The starting design is an antibody Fv against a helix-turn-helix type 11 domain-containing protein from Eubacteriales Family XIII. Incertae Sedis, possibly just one domain of it. All structures and binding outcomes here are predictions, with no measurements behind them.

Target: MIEELIKKFNLSSREIVLVNMLDNATKEHPVTREDIMRTFSVCDRTGRGMIEDLREKGVRVNGTSKDKGYWLIRTQKELDCFLRDYLSKSNTMRRRAENMKYQGEDRQVNLFELL

Starting design: VH: EVQLQQSGPELVQPGASVKISCKTSGYSYYTAYIHWVKQSHGKSLEWIGGIYTNGGSTSYKQSFKDKATLTVDKSSSTAYMELNSLTSEDSAVYYCATQLFAYWGQGTLVTVSA VL: DILLTQSPAILSVSPGERVSFSCRASQSVSDVIHWFQQRINGSPRLLIEYSNELASGIPSRFSGSGSGTDFTLTINSVESEDIADYYCQQLYLYPYTFGSGTKLEIK

Co-folded model of the target and the binder:
Amino acid sequence: MIEELIKKFNLSSREIVLVNMLDNATKEHPVTREDIMRTFSVCDRTGRGMIEDLREKGVRVNGTSKDKGYWLIRTQKELDCFLRDYLSKSNTMRRRAENMKYQGEDRQVNLFELL
Amino acid sequence: EVQLQQSGPELVQPGASVKISCKTSGYSYYTAYIHWVKQSHGKSLEWIGGIYTNGGSTSYKQSFKDKATLTVDKSSSTAYMELNSLTSEDSAVYYCATQLFAYWGQGTLVTVSA
Amino acid sequence: DILLTQSPAILSVSPGERVSFSCRASQSVSDVIHWFQQRINGSPRLLIEYSNELASGIPSRFSGSGSGTDFTLTINSVESEDIADYYCQQLYLYPYTFGSGTKLEIK
């Protein structure tokens, strides 16, 4: 029930409205980024931030980069699917960051100066 | 600007049906969700339900589930509400409104007369 | 369903006076209360969002306050154009509900 979710995660007033919108949404008819922008009078970055703030609190919000918007995860199977995709992207970002740090390091040794 | 233009007044007999239109304009990606609200003469506002304009998912107040049917024509940016089996208790002004009720249509008067 | 009770049903004041409208919810609705003005033969007009945030284009003489169950709309200096009915609405839980309304009259 949405009220339990509101209380469990101590949602702000705008988060309460957003979660009600998400609860009425489906994969086929999601809450789009544009819906969030218009509803809350925010730019795209701020709207996406609202979704990430919900996820940070633990609210199970579906919607990957392949989807046109967001809705609530309602089953364990949906959660497992979402987390697999979400963590895969996180692992890719971590791997790329390590490559930039490790493989981009310039370690030149001038052998002529040693000899 | 966002504008909601509703169809004109309806005078109908008991037992008939009526279909009210709500055309949205003024923004290339209008409201995603249109609410419908009833206001009986001299009384408060009552939420009937709402519909996503982008594919027709609906939500209804339980008392209106068998009375009202919400539909949408995305190509014309028009939402519709059909009221069936009309009685004198259905005589009211009916409004459409955007998500969070920031913009309202002008209202459609439905009068059910014997 | 969350019941919103507005009191009094009618407020009668003189121009320039300060007036307050009360809205009480049957359970906590956090800050998720909006306020509307409806002039005779007009559509509802959004005044206040989220208890205390002034909607776009609304004069600064309007303000809102409250949290939980008790909410107030205030006009700090009433003008003749403010003759209308005023409604609160909760958007905390479906079904969204409206208050009973308060009619503002100007003497």

Numbering runs sequentially along each chain. The light chain (LC) lies across the target's first two helices. LC Y92 rests against target E3, I6 and I16 and hydrogen-bonds to N20 through its backbone, LC Y50 covers S13, R14 and V17, and LC E53 forms a salt bridge with R14. The heavy chain (HC) reaches the target's H29 loop and the helix carrying E34, D35, R38 and T39, with HC L100 lying between V17 and T39.

Each mutant is built on, and compared with, the incumbent, the best design so far.

## Mutant 1

Predicted binding after HC S57→T and LC Y92→W is far worse than the incumbent's. The mutant has no reliable placement, so its contacts cannot be read. HC S57 in CDR-H2 normally touches target H29, while LC Y92 in CDR-L3 spans two target helices. The larger indole may not fit there, but the branched threonine could also be responsible.

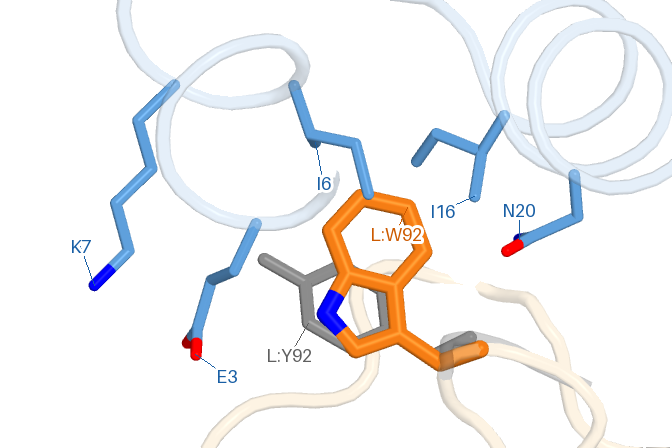
LC Y92→W laid onto the incumbent's pose, with the old side chain gray, the new one orange and target E3, I6, K7, I16 and N20 blue. Only one of the repeated predictions is pictured each time, with dashes for its possible hydrogen bonds; some don't hold up in repeat predictions, and the text doesn't count them.

## Mutant 2

With HC Y27→T, HC S59→I and LC Y94→Q, the Fv is expected to bind more strongly. HC I59 in CDR-H2 settles against target N24, which serine only grazed, and HC Y30 gains contact with target E34. LC Q94 gives up the tyrosine's packing against target N20 and N24 and its hydrogen bond to N24. HC 27 has no lasting target contact either way. The added nonpolar surface of isoleucine may help, though it is not tested alone. All three changes carry forward.

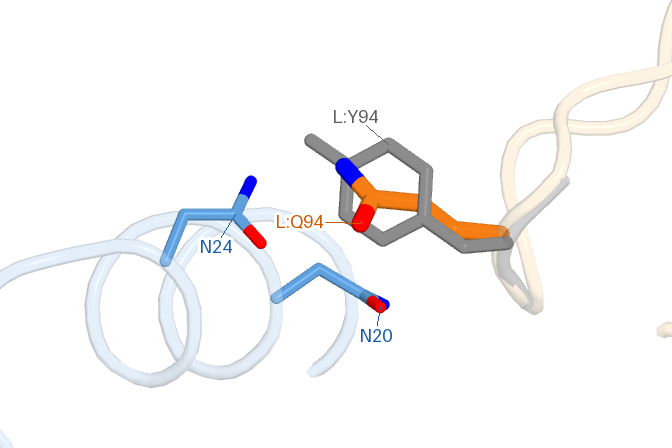
LC Y94→Q beside target N20 and N24.

## Mutant 3

LC Q94→Y is expected to raise affinity. The restored CDR-L3 ring lies against target N20, probably covering it better than a flexible glutamine can. HC Y52 gains contact with target D35, while LC Y50 loses V17. This reversal suggests that mutant 2 improved despite its glutamine. The tyrosine stays, alongside HC T27 and I59.

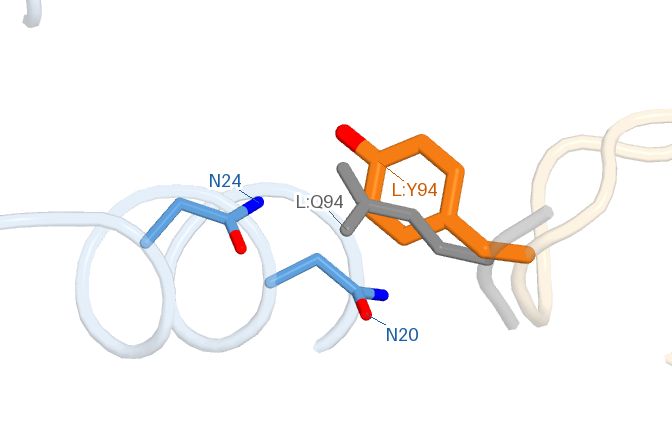
LC Q94→Y beside target N20 and N24.

## Mutant 4

LC Q27→Y, S30→Y and Y50→V together mark predicted affinity sharply down, and the docking becomes uncertain. In the incumbent's CDR-L1, Q27 hydrogen-bonds to target E3 and S30 skims I16. In CDR-L2, Y50 covers target S13 and R14. Valine lacks that reach, and two new rings may crowd CDR-L1, but the effects cannot be separated.

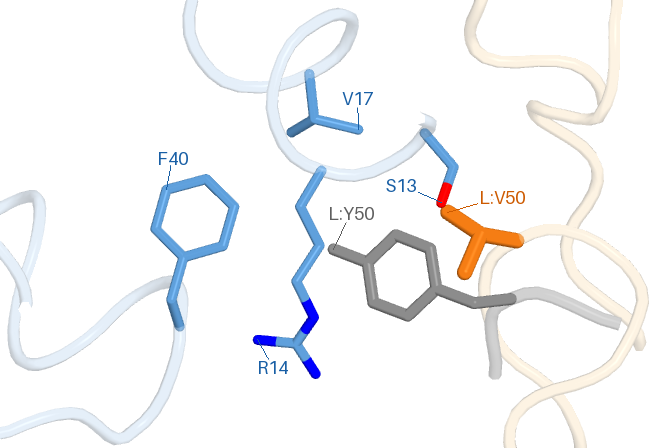
LC Y50→V with target S13, R14, V17 and F40.

## Mutant 5

The mutant with HC G55→H, HC Q99→Y and LC Y92→Q is computed to be far looser than the incumbent. No trustworthy complex emerges. Rings replace HC G55, at the edge of target H29, and HC Q99, which rests against target T39 from CDR-H3. LC 92 meanwhile loses the ring that covers target I6 and I16. Either crowding or lost nonpolar contact could explain the result.

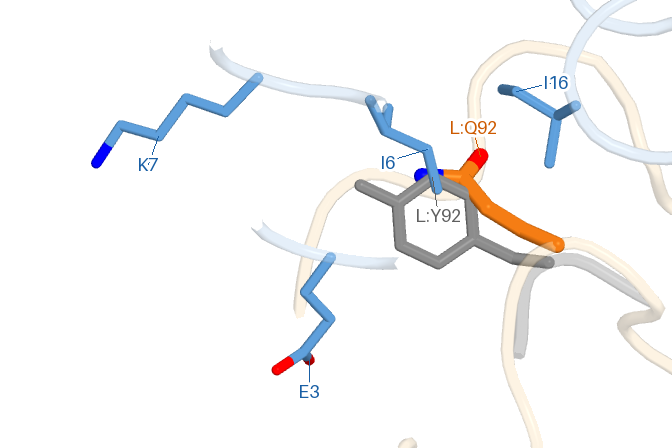
LC Y92→Q with target E3, I6, K7 and I16.

## Mutant 6

Modelled binding after HC G55→E, LC Y50→K and LC E53→Y falls far below the incumbent's. The pose is again unresolved. The LC changes remove the acid paired with target R14 and put a positive charge near that arginine, plausibly trading attraction for repulsion. The glutamate near target H29 may add its own cost.

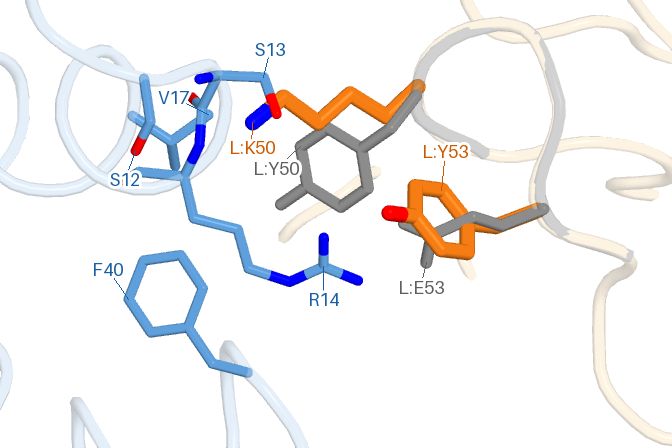
LC Y50→K and E53→Y laid onto the incumbent's pose, near target S13, R14, V17 and F40.

## Mutant 7

Given HC G55→M and LC Y94→Q, the Fv is predicted to bind much less strongly. Methionine leans against target H29, but HC Y52 loses its own H29 contact and its hydrogen bonds to target D35 and the P30 backbone. LC Q94 only brushes target N20 and N24, though LC Y50 regains V17. Glutamine already looks inferior from mutant 3, and methionine may compound this by displacing HC Y52.

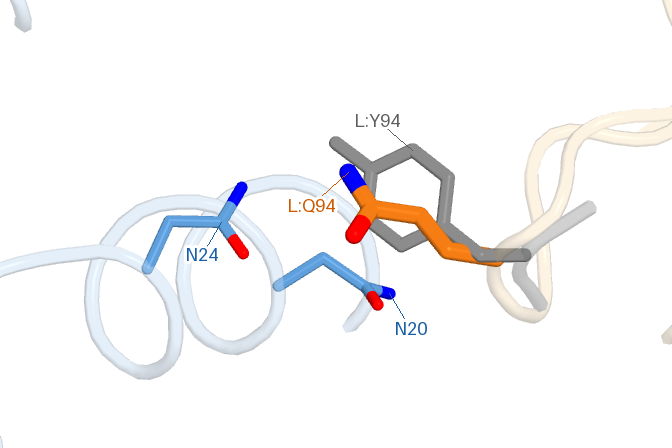
LC Y94→Q near target N20 and N24.

## Mutant 8

HC S28→Y with HC Y52→V is expected to lower affinity. In CDR-H1, Y28 exchanges a backbone hydrogen bond to target R38 for packing against it. In CDR-H2, V52 loses the tyrosine's hold on target H29, P30 and D35 and merely grazes N24. HC Y30 also lets go of target E34 and D35, so the cost may be spread over both loops.

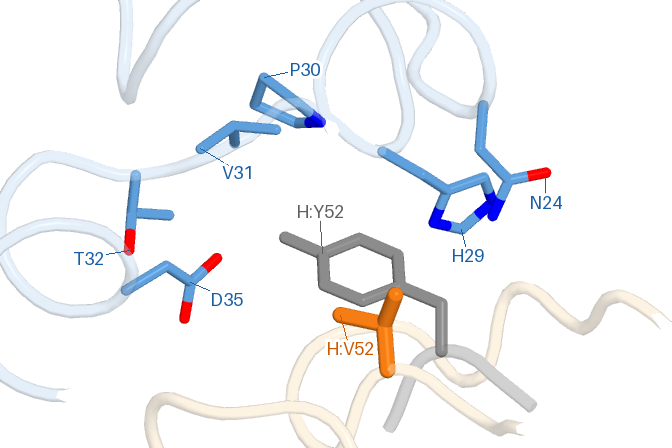
HC Y52→V with target N24, H29, P30, T32 and D35.

## Mutant 9

For HC I59→V, LC Y50→I and LC L93→N, predicted affinity is steeply down, with no dependable pose. The changes shorten the side chain at target N24, remove the ring over S13 and R14, and put a polar amide where leucine meets I2 and E3. Every LC Y50 replacement so far has fared badly, though always with other changes.

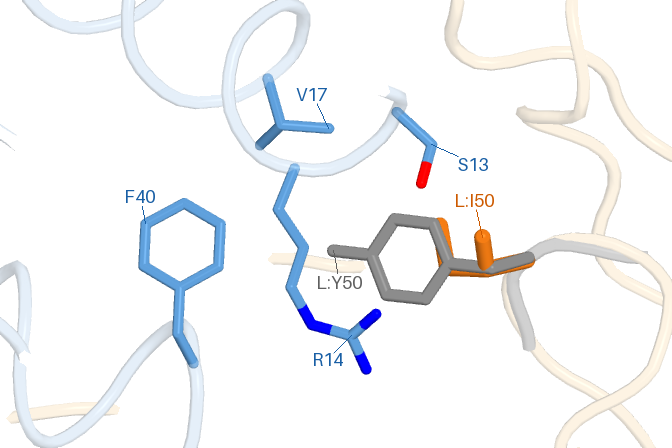
LC Y50→I laid onto the incumbent's pose, near target S13, R14, V17 and F40.

## Mutant 10

With HC Q99→D and LC E53→K, the model points to a looser binder. HC D99 hydrogen-bonds to target T39 where glutamine simply packed, HC S57 gains a bond to N24, and LC Y50 reaches V17. However, LC K53 replaces the salt bridge with a positive charge close to target R14. That repulsion plausibly outweighs the gains.

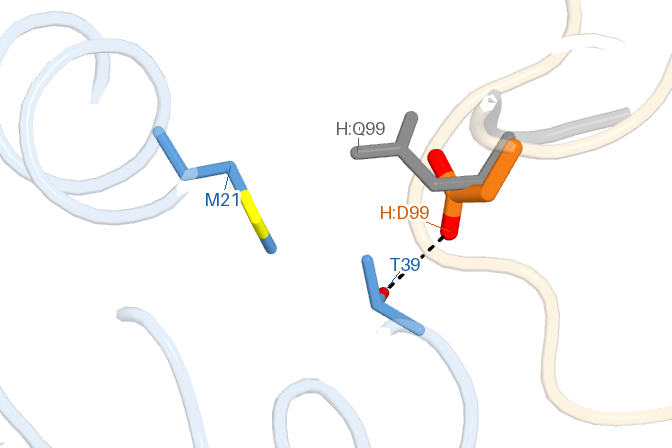
HC Q99→D with target M21 and T39.

## Mutant 11

Predicted binding after HC G55→S is worse than the incumbent's. Serine makes fuller contact with target H29, yet HC Y52 loses H29 and its hydrogen bonds to target P30 and D35, just as in mutant 7. Here the change stands alone, suggesting that even a small side chain at HC 55 interferes with the nearby tyrosine.

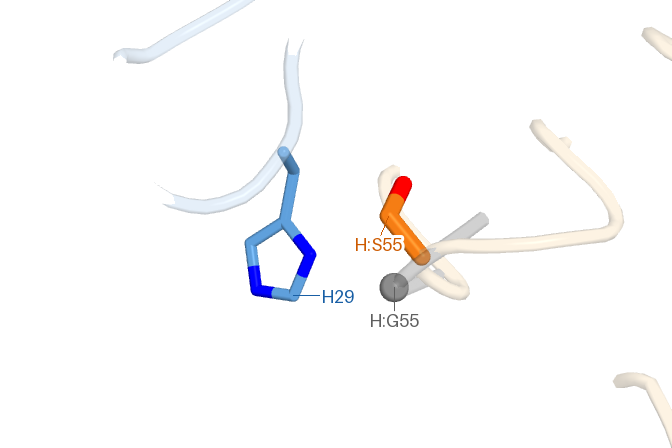
HC G55→S beside target H29.

## Mutant 12

Carrying HC Y33→F and HC L100→I, the Fv should bind less strongly, by prediction. HC F33 loses the tyrosine's faint contact with target M21 and N24. Isoleucine, which branches closer to the backbone, hardly reaches target V17 and T39, where leucine sat snugly. HC Y30 also loses target E34 and D35. New contacts from HC Y52 and Q99 to target M21, and from LC Y94 to N24, apparently do not compensate.

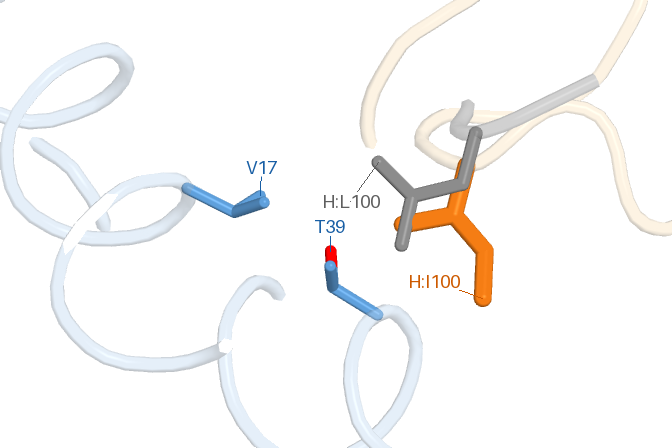
HC L100→I with target V17 and T39.

## Mutant 13

HC T53→M with HC Q99→G is expected to reduce affinity. HC 53 has no stable target contact before or after, and glycine gives up the contact with target T39. HC G55 and S57 engage target H29, but HC Y30 loses D35 and R38. That loss may matter, though the contacts do not show which change causes it.

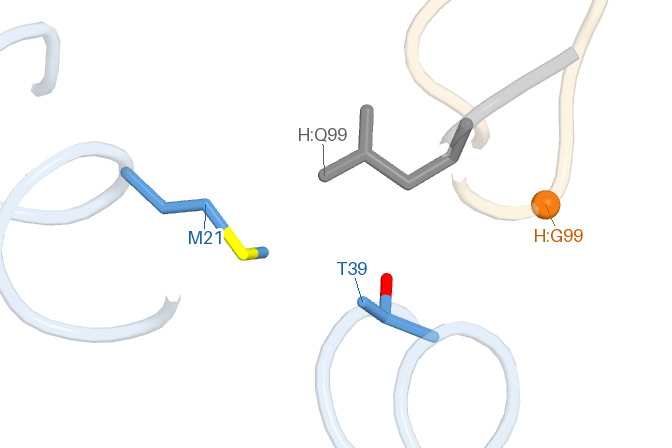
HC Q99→G with target M21 and T39.

## Mutant 14

HC Y52→L with HC Q99→G moves predicted affinity up. Leucine drops the tyrosine's hydrogen bonds and only skims target P30 and D35, while glycine lightly touches R38 and T39. Elsewhere, HC Y33 comes to rest against target M21, and the HC G55 backbone bonds to H29. Two smaller side chains may let the HC seat better, although the contacts explain the gain only partly. G99 also appears in mutant 13, so its context seems to matter. Both changes carry forward.

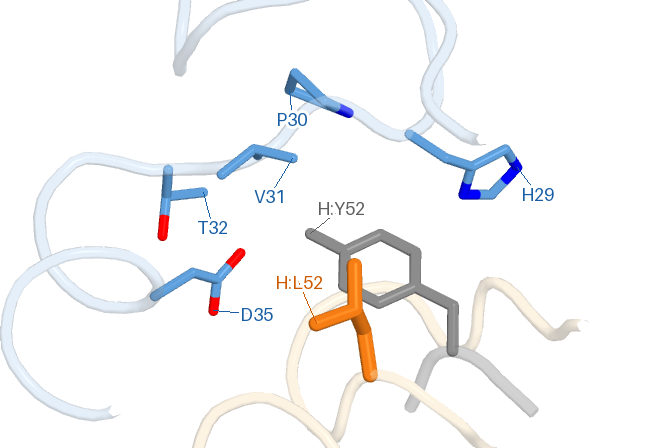
HC Y52→L with target H29, P30, T32 and D35.

## Mutant 15

With HC G55→F and LC D31→S, binding is computed to be about level with the incumbent's. Phenylalanine trades the backbone bond to target H29 for packing against H29, P30, T32 and K68. LC 31 grazes target S13 either way. Bulk at HC 55 may be tolerable now that HC Y52 is gone. Neither change is kept.

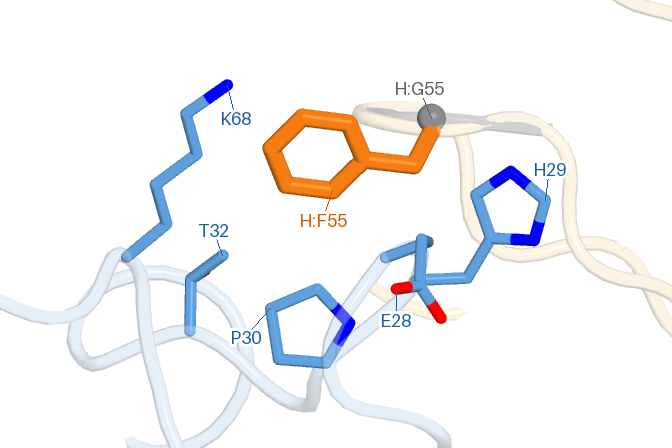
HC G55→F with target H29, P30, T32 and K68.

## Mutant 16

Modelled binding after LC Q27→Y and LC E53→Y is far worse than the incumbent's. LC Y27 keeps a hydrogen bond to target E3, lies against it and adds a bond to K7. LC Y53 makes no lasting target contact. The lost salt bridge to target R14 is the more visible cause, although a cost from Y27 cannot be excluded.

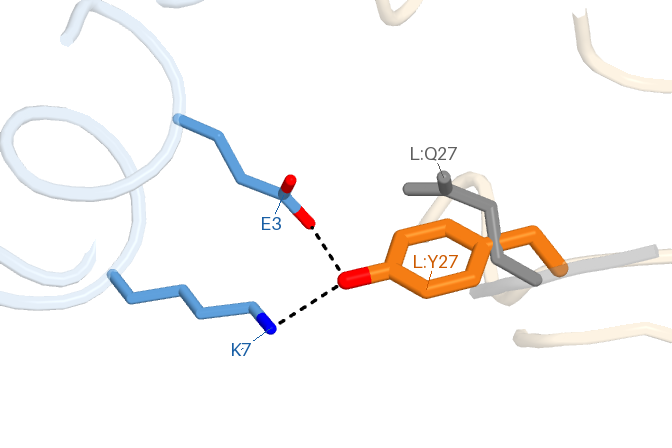
LC Q27→Y with target E3 and K7.

## Mutant 17

With HC Y30→W and HC A32→S, the Fv is predicted to bind about as strongly. Tryptophan only brushes target R38, whereas tyrosine bonded to T32 and D35 and lay along E34, D35 and R38. Serine keeps alanine's contact with target D35 and adds a hydrogen bond to T39. New bonds from HC N54 to target T32 and D35, and from HC S57 to the N24 backbone, may balance the loss. The incumbent stays.

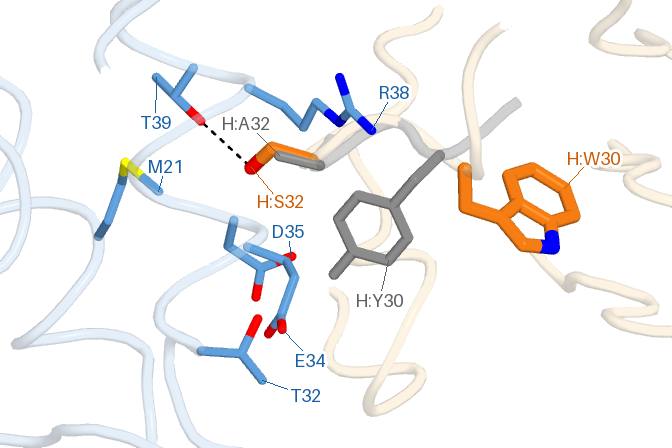
HC A32→S and Y30→W with target T32, E34, D35, R38 and T39.

## Mutant 18

LC Y94→F is expected to leave affinity roughly intact. Phenylalanine lies against target N20 as tyrosine does, and HC S57 gains hydrogen bonds to N24. Together with mutant 3, this suggests that the ring matters more than its hydroxyl. The change is not kept.

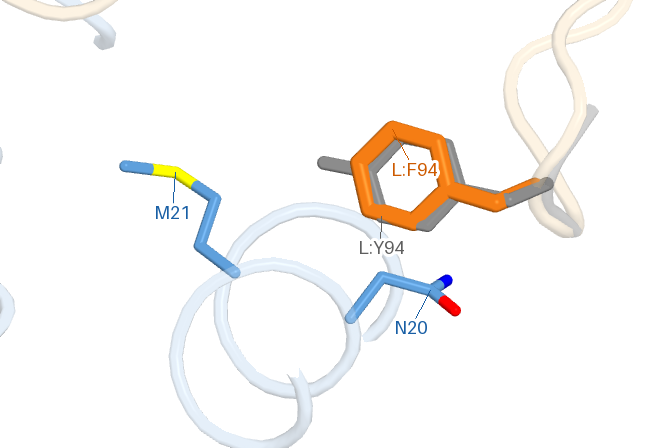
LC Y94→F with target N20 and M21.

## The final design

Mutant 14 is the best overall, with a confidently modelled interface and predicted binding far better than the start's. It carries HC Y27→T, Y52→L, S59→I and Q99→G, with the original LC.

Final design: VH: EVQLQQSGPELVQPGASVKISCKTSGTSYYTAYIHWVKQSHGKSLEWIGGILTNGGSTIYKQSFKDKATLTVDKSSSTAYMELNSLTSEDSAVYYCATGLFAYWGQGTLVTVSA VL: DILLTQSPAILSVSPGERVSFSCRASQSVSDVIHWFQQRINGSPRLLIEYSNELASGIPSRFSGSGSGTDFTLTINSVESEDIADYYCQQLYLYPYTFGSGTKLEIK

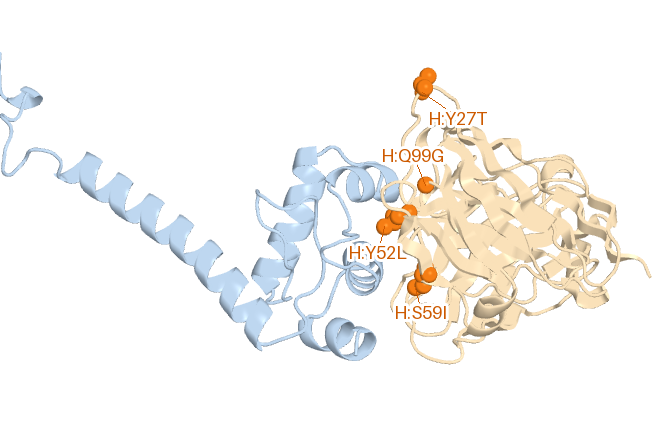
The whole final complex, with the target pale blue, the binder pale orange and side chains that differ from the start as orange spheres.

## What the target wants

On the LC, the predictions favor an aromatic ring at 94 against target N20, either tyrosine or phenylalanine. They also favor keeping Y92 across target E3, I6 and I16, Y50 over S13 and R14, the acidic E53 paired with R14, and Q27 bonded to E3. The evidence for those four comes only from combined changes.

On the HC, the favored arrangement has L100 between target V17 and T39, I59 against N24, Y33 against M21, and the smaller L52 and G99 together. Target T32 and D35 suit hydrogen-bonding partners, supplied by HC Y30 or, in one mutant, HC N54.

The predictions argue against positive charge near target R14, glutamine at LC 94, and a side chain at HC 55 while HC 52 is tyrosine. Extra contact at a changed position is not enough, since it can come with lost contacts at neighboring ones.